# Tuning a minibinder against a TetR/AcrR family regulator

Our target is a TetR/AcrR family transcriptional regulator C-terminal ligand-binding domain-containing protein.

Here is its sequence: MPDGGTYEADLRAFLAATFALGSRPQVVELLRALMAEAQINAAFGERFRETFLAQRRAALGTIVERAVARGELPSGLTSQTVIDIVFGTLWYRVLAAHRPVDQALIDELVTVLTTRRQS

And here is the starting minibinder: QSFSEKAIRSNKKIKKKAKKIFDEVDEDFIEDIIILAELAISLIKLRMERIKRENEEEGGDGSEELEEEEEIIEELEALLEELEEAA

This is the structural model for those sequences.
């Protein structure tokens, strides 16, 4: 069995850091305001996507690319899908559900995204 | 309320806590906070442009509100300079 704790540890650390920032009420309110303007102002939306969103995606992308190189990414998952699941869940919690991103969510995401399927 | 008015309330709340929030964020978040501050400034400037346009079209007086928004921008720009020197 490979020592595969590196992908799981990196993913858990990324989620913990990213969700800690996104769980503060004042940051959440700013994020909602930014996303709302992004939907109605094309130039602002492009800037928001190309700076803040792209930086967060690139940070996760680095983790996932290393996991692929080490053979640690579960079969059936692409790098793009991992990234979409993480940020899709975050934005759903922030924008639609208004539910906190918390440790329980982190644990479940890590489990889903690191569990290898046996053949 | 319009999206602009909701953004105004959000910006004022962020102003009241901006320095405390950003000062308490560890080094791992400095680049994210820089980008968020730049985006917040951009959002506030867009709101100020809407206020100016509405005042010209309707004859309203929004000068006190515009001064508050300028103060928020100045505080965020000063914070940006501190963060960029620390990064």
């Amino acid at each position: 069995m490979p020592d595969g704790g590196t992908y799981e540890a990196d993913l858990r650390a990324f989620l913990a850091a990213t969700f800690a920032l996104g769980s503060r009420p004042q940051v959440v309110e700013l994020l909602r305001a930014l996303m709302a303007e992004a939907q109605i102002n094309a130039a602002f939306g492009e800037r928001f996507r190309e700076t803040f969103l792209a930086q967060r995606r690139a940070a996760l992308g680095t983790i996932v690319e290393r996991a692929v190189a080490r053979g640690e990414l579960p079969s059936g998952l692409t790098s793009q899908t991992v990234i979409d699941i993480v940020f899709g869940t975050l934005w759903y919690r922030v924008l639609a559900a208004h539910r906190p991103v918390d440790q329980a969510l982190i644990d479940e995401l890590v489990t889903v995204l690191t569990t290898r399927r046996q053949s | 309320q319009s999206f602009s008015e909701k953004a105004i309330r959000s910006n004022k709340k962020i102003k009241k806590k901006a320095k405390k929030i950003f000062d308490e964020v560890d080094e791992d978040f400095i680049e994210d906070i820089i980008i968020l501050a730049e985006l917040a400034i951009s959002l506030i400037k867009l709101r100020m442009e809407r206020i100016k346009r509405e005042n010209e079209e309707e004859g309203g007086d929004g000068s006190e509100e515009l001064e508050e928004e300028e103060e928020i921008i100045e505080e965020l720009e000063a914070l940006l300079e501190e963060l960029e020197e620390a990064a």

Every structure and binding outcome you are about to meet is a computer prediction, with nothing measured at the bench.

## Glu31Arg

Applied to the starting binder, our first baseline, Glu31Arg is predicted to be neutral for binding. Glu31, on the binder's second helix, hydrogen bonds to target Gln55, whereas arginine only grazes it. Binder Phe3 also leaves target Ile40. Neither contact seems to matter much, and we keep the baseline.

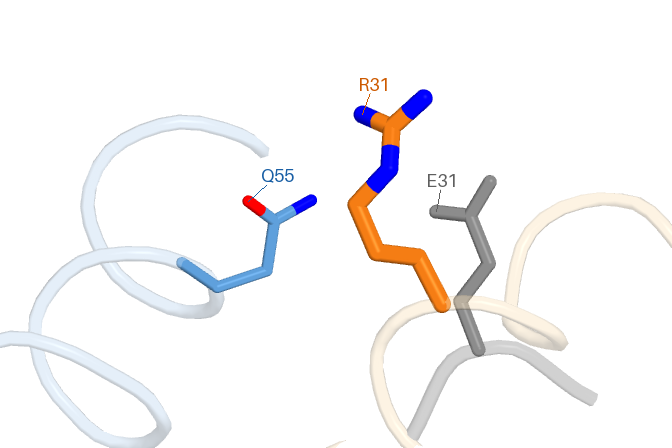
Glu31Arg beside target Gln55, with the old side chain in gray, the new one in orange and the target's residues in blue. Dashes in these pictures mark polar contacts in a single prediction; the description keeps to bonds found in a majority of the models.

## Lys17Leu/Leu46Phe

The Lys17Leu/Leu46Phe design may well bind more tightly than the baseline, according to the prediction. On the first helix, Lys17 rests against target Gln26 alone, while leucine also reaches target Glu29 and Leu30. On the second, position 46 trades target Glu37 for Ala43 and keeps Phe44. Both mutations plausibly cover more nonpolar surface, though we can't divide the credit. This becomes the baseline.

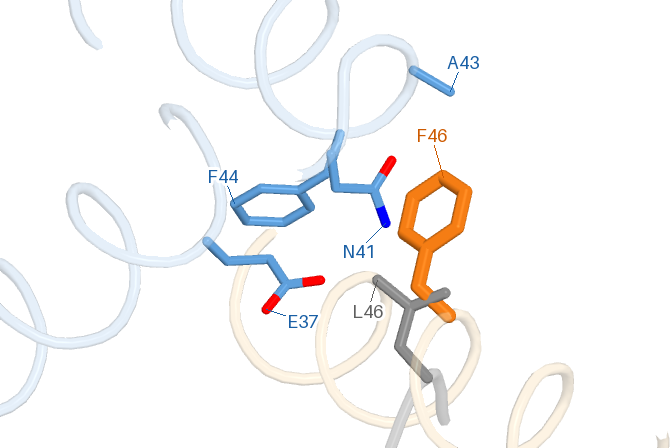
Leu46Phe with target Glu37, Asn41, Ala43 and Phe44.

## Leu17His/Leu43His

Against that baseline, the computed outcome for Leu17His/Leu43His is a large loss. Binder Leu17 lies across target Gln26, Glu29 and Leu30, and binder Leu43 against target Glu37 and Phe44. With two histidines, the binder can't be placed reliably, so we have no new contacts to inspect. Polar rings may be poor substitutes for leucine at either site or both. The leucines stay.

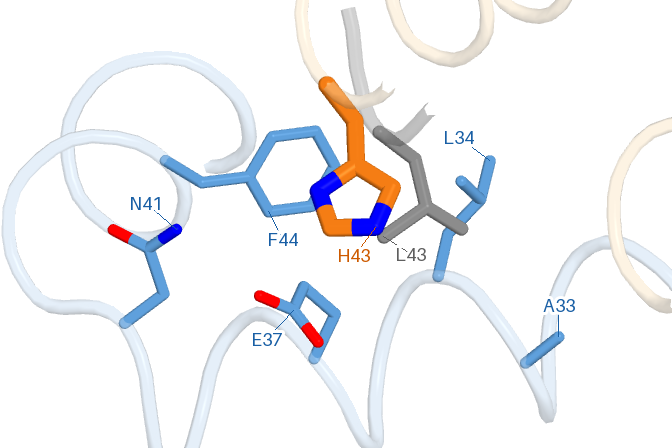
Leu43His among target Ala33, Leu34, Glu37, Asn41 and Phe44.

## Ile21Ser/Ser42Tyr

When you put Ile21Ser/Ser42Tyr into the binder, predicted affinity holds. On the first helix, Ser21 gives up isoleucine's contact with target Leu30 but hydrogen bonds to the backbone of target Gln26 and Val27. On the second, Tyr42 meets target Phe44 and Arg47, as serine does. Other contacts come and go, so gains and losses may cancel. We don't adopt this design.

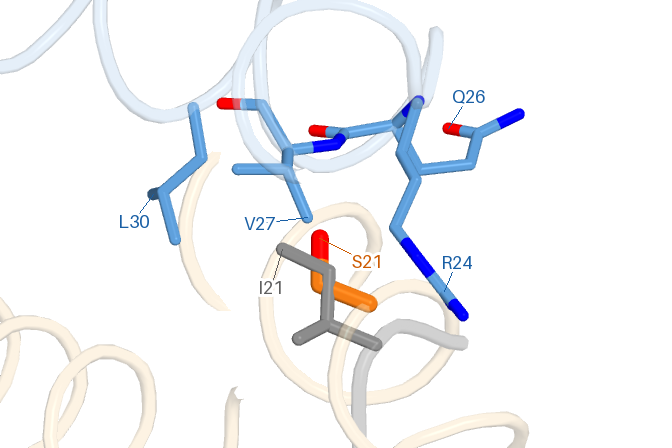
Ile21Ser near target Arg24, Gln26, Val27 and Leu30.

## Asn11Ser/Ser42Tyr

Asn11Ser/Ser42Tyr is predicted to be favorable for binding. Position 11, on the first helix, has no lasting target contact before or after. Tyr42 keeps target Phe44 and Arg47 as partners, perhaps offering them a broader face. Elsewhere, binder Phe29 gains target Arg24 and binder Leu36 gains target Leu31, while binder Leu39 loses target Leu34. The contacts don't tell us which mutation matters, and both enter the baseline.

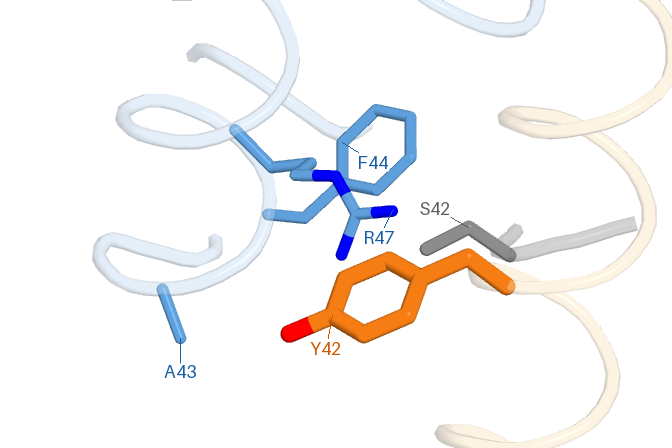
Ser42Tyr beside target Ala43, Phe44 and Arg47.

## Leu17Ile/Leu39Pro/Leu43Met/Phe46Leu

The prediction for Leu17Ile/Leu39Pro/Leu43Met/Phe46Leu, in short: a major setback. No trustworthy bound arrangement emerges. Proline is the natural suspect, because Leu39 sits within the second helix, against target Phe44, Arg47 and Phe48, and proline lacks the backbone hydrogen that helical hydrogen bonding needs. With four mutations at once, that remains an inference. We carry none forward.

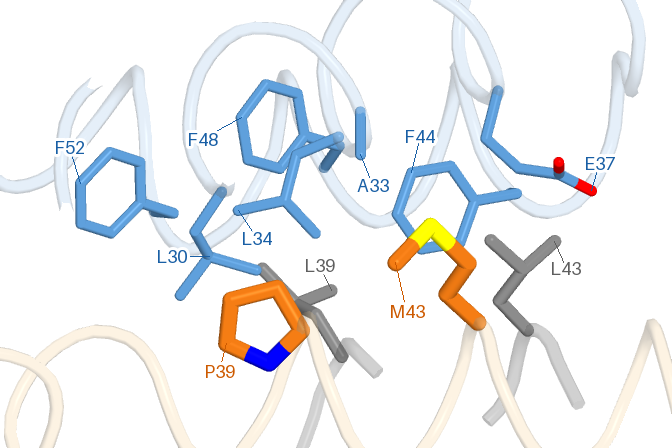
Leu39Pro and Leu43Met with target residues including Leu34, Glu37, Phe44 and Phe48.

## Ile21Phe

Applied to this binder, Ile21Phe is predicted to be severely detrimental. Isoleucine touches target Gln26, Val27 and Leu30, and phenylalanine keeps only the last two. Binder Leu17 also loses target Gln26, although binder Glu24 gains a hydrogen bond to it. The ring may be too bulky to let the first helix settle properly. Ile21 stays.

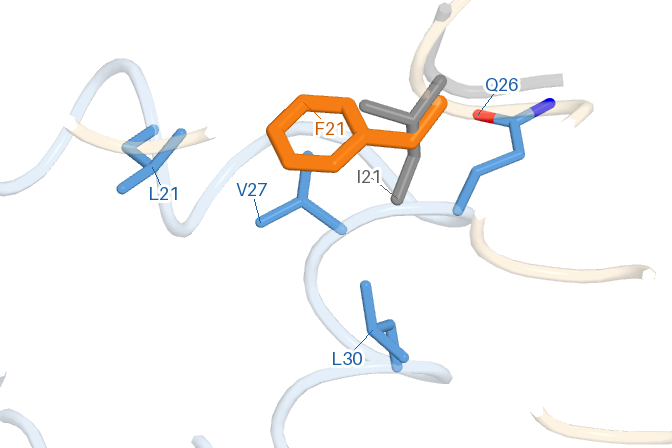
Ile21Phe with target Leu21, Gln26, Val27 and Leu30.

## Leu39Phe/Tyr42Trp

As modelled, the Leu39Phe/Tyr42Trp design may well bind less tightly than the baseline. Phe39 keeps leucine's partners and adds target Leu34, while Trp42 holds target Phe44 but loses target Arg47. Over on the first helix, binder Ile14 and Leu17 both come off target Leu30. Perhaps extra bulk on one helix lifts the other away. We set this pair aside.

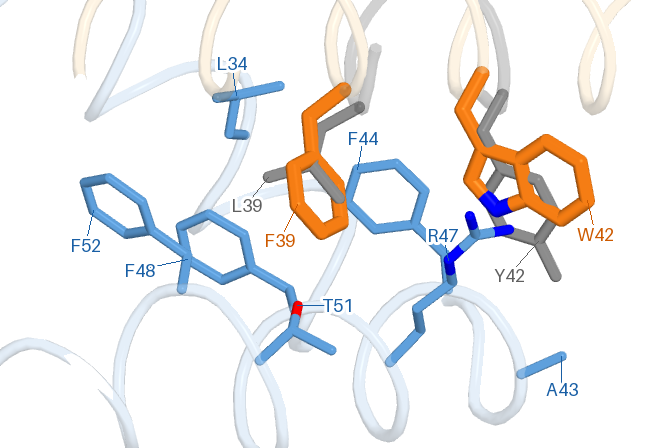
Leu39Phe/Tyr42Trp with target residues including Leu34, Phe44, Arg47 and Phe48.

## Leu36Phe

Compared with the baseline, the predicted outcome for Leu36Phe is a loss. On the second helix, Leu36 sits against target Leu31 and Phe52. Phenylalanine keeps both and adds target Leu21, Val27 and Leu30, so the contacts alone don't explain the result. The ring may crowd a space that leucine already fills well, and we keep leucine.

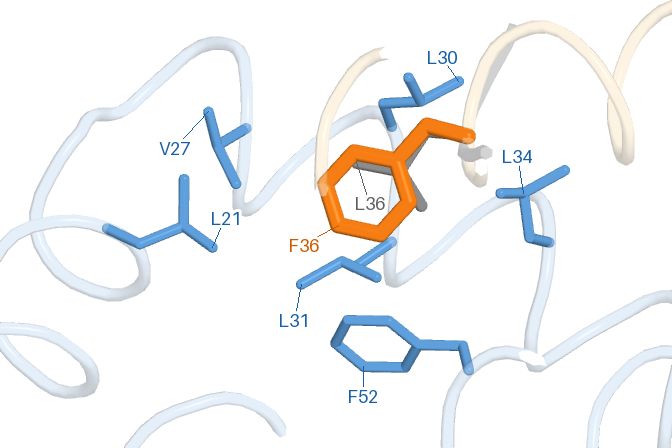
Leu36Phe among target Leu21, Val27, Leu30, Leu31, Leu34 and Phe52.

## Ile21Gly

Put Ile21Gly into the binder, and computed affinity falls. Glycine retains none of isoleucine's contacts with target Gln26, Val27 and Leu30. Binder Ile14 also loses target Leu30, and binder Leu17 loses target Gln26. Removing the side chain probably costs packing, and glycine's flexibility may loosen the helix too. The baseline stands.

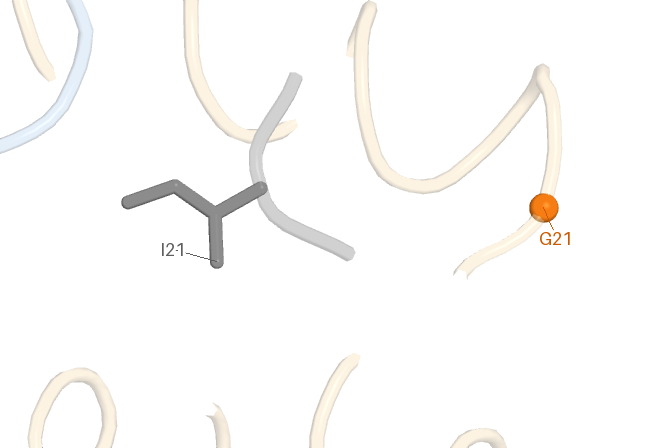
Ile21Gly, with the old binder laid onto the new pose and no target residue close enough to draw.

## Tyr42Phe

Tyr42Phe is expected to be neutral for binding. The ring still lies against target Phe44 and Arg47, although binder Leu36 slips off target Leu31. Tyrosine's hydroxyl apparently adds little here. With nothing gained, we keep Tyr42.

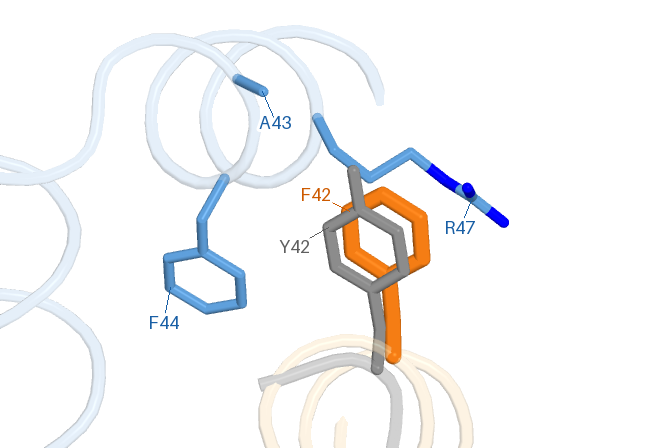
Tyr42Phe next to target Ala43, Phe44 and Arg47.

## Tyr42Ile

To sum up the prediction for Tyr42Ile: a neutral change. Isoleucine also meets target Phe44 and Arg47. Binder Ile14 shifts from target Leu30 to Ala33, binder Leu39 and Leu43 pick up target Leu34, and binder Leu36 loses target Leu31. So position 42 doesn't appear to need an aromatic ring. The baseline is unchanged.

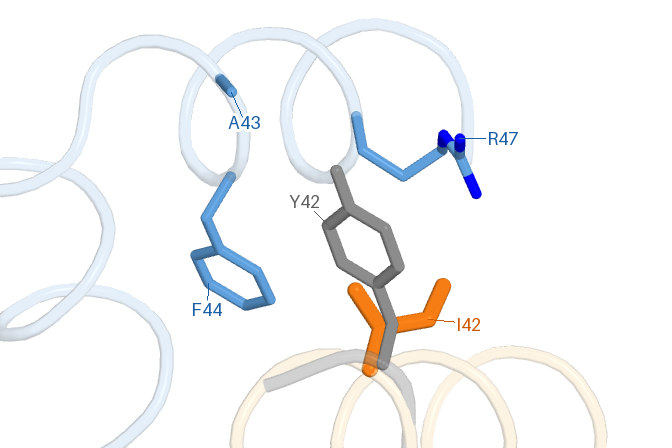
Tyr42Ile next to target Ala43, Phe44 and Arg47.

## Glu24Asn/Leu39Lys

In this binder, Glu24Asn/Leu39Lys is predicted to be highly detrimental to binding. In the baseline, Glu24 on the first helix makes a backbone hydrogen bond to target Arg24, and binder Leu39 nestles against target Phe44, Arg47 and Phe48. The mutant finds no convincing position on the target. Lysine would bring a positive charge between two phenylalanines and beside an arginine, a likely problem, though we can't exclude a role for Asn24. Neither is kept.

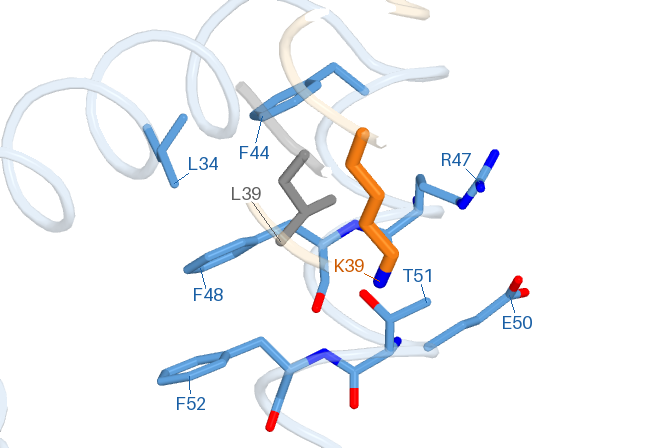
Leu39Lys, laid onto the earlier design's pose, with target residues including Phe44, Arg47 and Phe48.

## Ile21Ser

Taken alone, Ile21Ser gives a design that may well bind more tightly than the baseline, the prediction says. Serine again hydrogen bonds to the backbone of target Gln26 and Val27. Binder Glu24 now also bonds to the backbone of target Gln26 and rests against target Arg24 and Pro25. These gains seem to outweigh lost packing on target Gln26 and Leu30. Serine avoids phenylalanine's bulk while offering a hydroxyl that glycine lacks, and it joins the baseline.

Notice that this design differs from the earlier Ile21Ser/Ser42Tyr design only by Asn11Ser. That suggests Ser11 contributes, in a way its contacts don't explain.

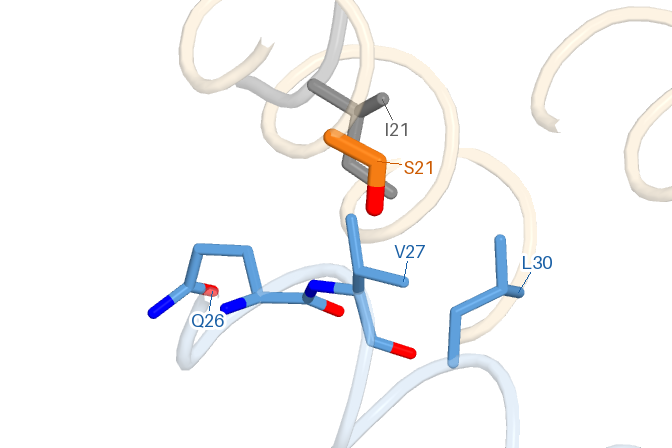
Ile21Ser with target Gln26, Val27 and Leu30.

## Phe29Glu

With our new baseline as the comparison, the computed outcome for Phe29Glu is a loss. On the second helix, Phe29 covers target Ala20 and Leu21. Glutamate keeps the leucine contact, loses the alanine and forms a salt bridge with target Arg24. The charge pair apparently doesn't repay the lost nonpolar packing, so the baseline stays as it is.

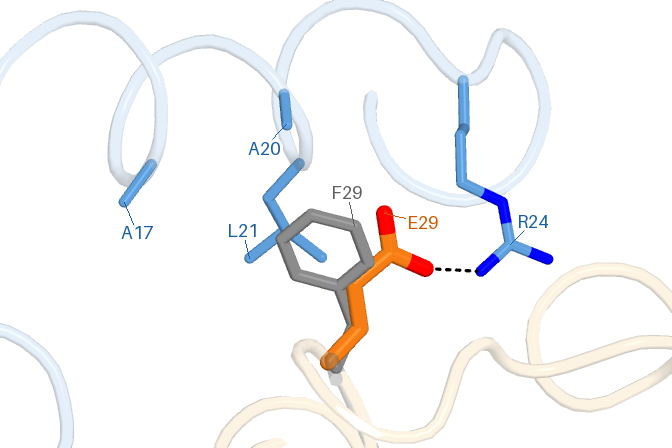
Phe29Glu near target Ala17, Ala20, Leu21 and Arg24.

## Ala18Leu/Glu24Thr/Phe29Glu/Phe46Leu

When you put Ala18Leu/Glu24Thr/Phe29Glu/Phe46Leu into the binder, predicted affinity rises. On the first helix, Leu18 settles against target Leu30, which alanine hardly reaches. Thr24 trades glutamate's contacts along target Arg24 to Val27 for a backbone hydrogen bond to that arginine. Binder Glu29 again pairs with target Arg24, and binder Leu46 touches target Phe44 as well as Ala43. Elsewhere, binder Lys13 gains a salt bridge with target Glu29, while binder Ser21 loses its bond to target Gln26 and its packing against target Val27.

Since Phe29Glu alone is a predicted loss, its companions presumably offset it or change its setting. Better coverage of target Leu30 is one candidate, but no design isolates it. All four mutations enter the baseline.

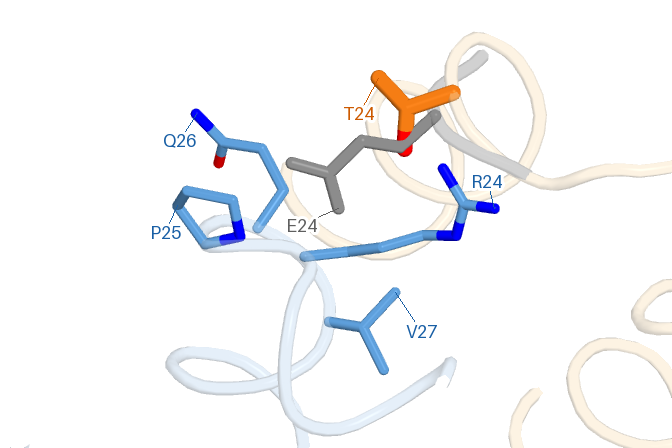
Glu24Thr alongside target Arg24, Pro25, Gln26 and Val27.

## Leu17His/Ser21Gly

Leu17His/Ser21Gly is predicted to be unfavorable for binding. His17 keeps leucine's partners and adds a hydrogen bond to target Gln26. Gly21 loses serine's bond to the backbone of target Val27 and makes a backbone bond to target Arg24. Salt bridges from binder Lys13 to target Glu29 and from binder Asp26 to target Arg24 disappear, as does binder Leu36's contact with target Leu34. A polar ring beside target Leu30, a more flexible helix, or both could be responsible. We keep the baseline.

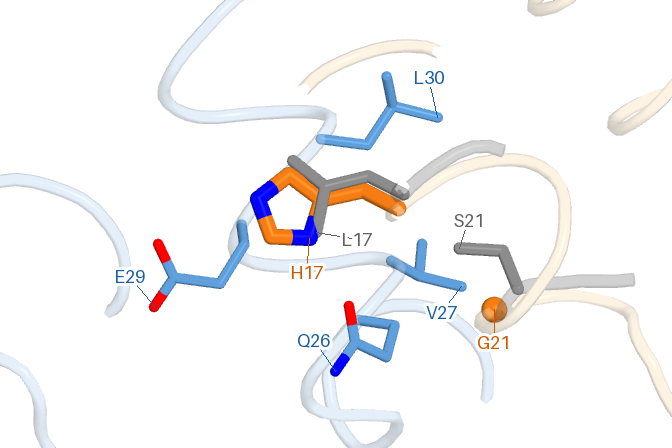
Leu17His/Ser21Gly with target Gln26, Val27, Glu29 and Leu30.

## What this target wants from a binder

The best design overall comes from the Ala18Leu/Glu24Thr/Phe29Glu/Phe46Leu step. It carries Asn11Ser/Lys17Leu/Ala18Leu/Ile21Ser/Glu24Thr/Phe29Glu/Ser42Tyr, with position 46 back at leucine. Its interface is modelled with confidence, and its predicted binding is far better than where we began.

Here is its sequence: QSFSEKAIRSSKKIKKLLKKSFDTVDEDEIEDIIILAELAIYLIKLRMERIKRENEEEGGDGSEELEEEEEIIEELEALLEELEEAA

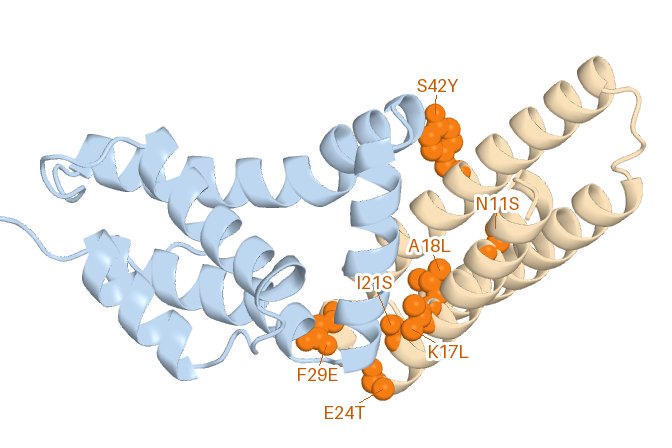
The whole final complex, with the target in pale blue, the binder in pale orange and the side chains that differ from the start as orange spheres.

So what do the predictions favor? At the center, they favor nonpolar side chains of moderate size. Binder Leu17 and Leu18 cover target Leu30, and binder Ile35 and Leu36 meet target Phe52, with Leu36 also reaching target Leu30, Leu31 and Leu34. Binder Leu39, Leu43 and Leu46 surround target Phe44. Binder position 42 is more forgiving, with tyrosine, phenylalanine and isoleucine faring alike.

At binder position 21, they favor serine, which is small and can hydrogen bond to the target's backbone. The best design also pairs charges: binder Lys13 with target Glu29, binder Asp26 and Glu29 with target Arg24, binder Asp32 with target Arg56, and binder Arg47 with target Glu37. But remember that trading packing for a salt bridge at binder position 29 is, by itself, a predicted loss.

The predictions argue against phenylalanine at binder positions 21 and 36, and against glycine at 21. More tentatively, because these come only in combinations, they disfavor histidine at 17 or 43, proline or lysine at 39, and enlarging 39 and 42 together. A side chain that fits its space appears to serve this target better than one that simply touches more of it.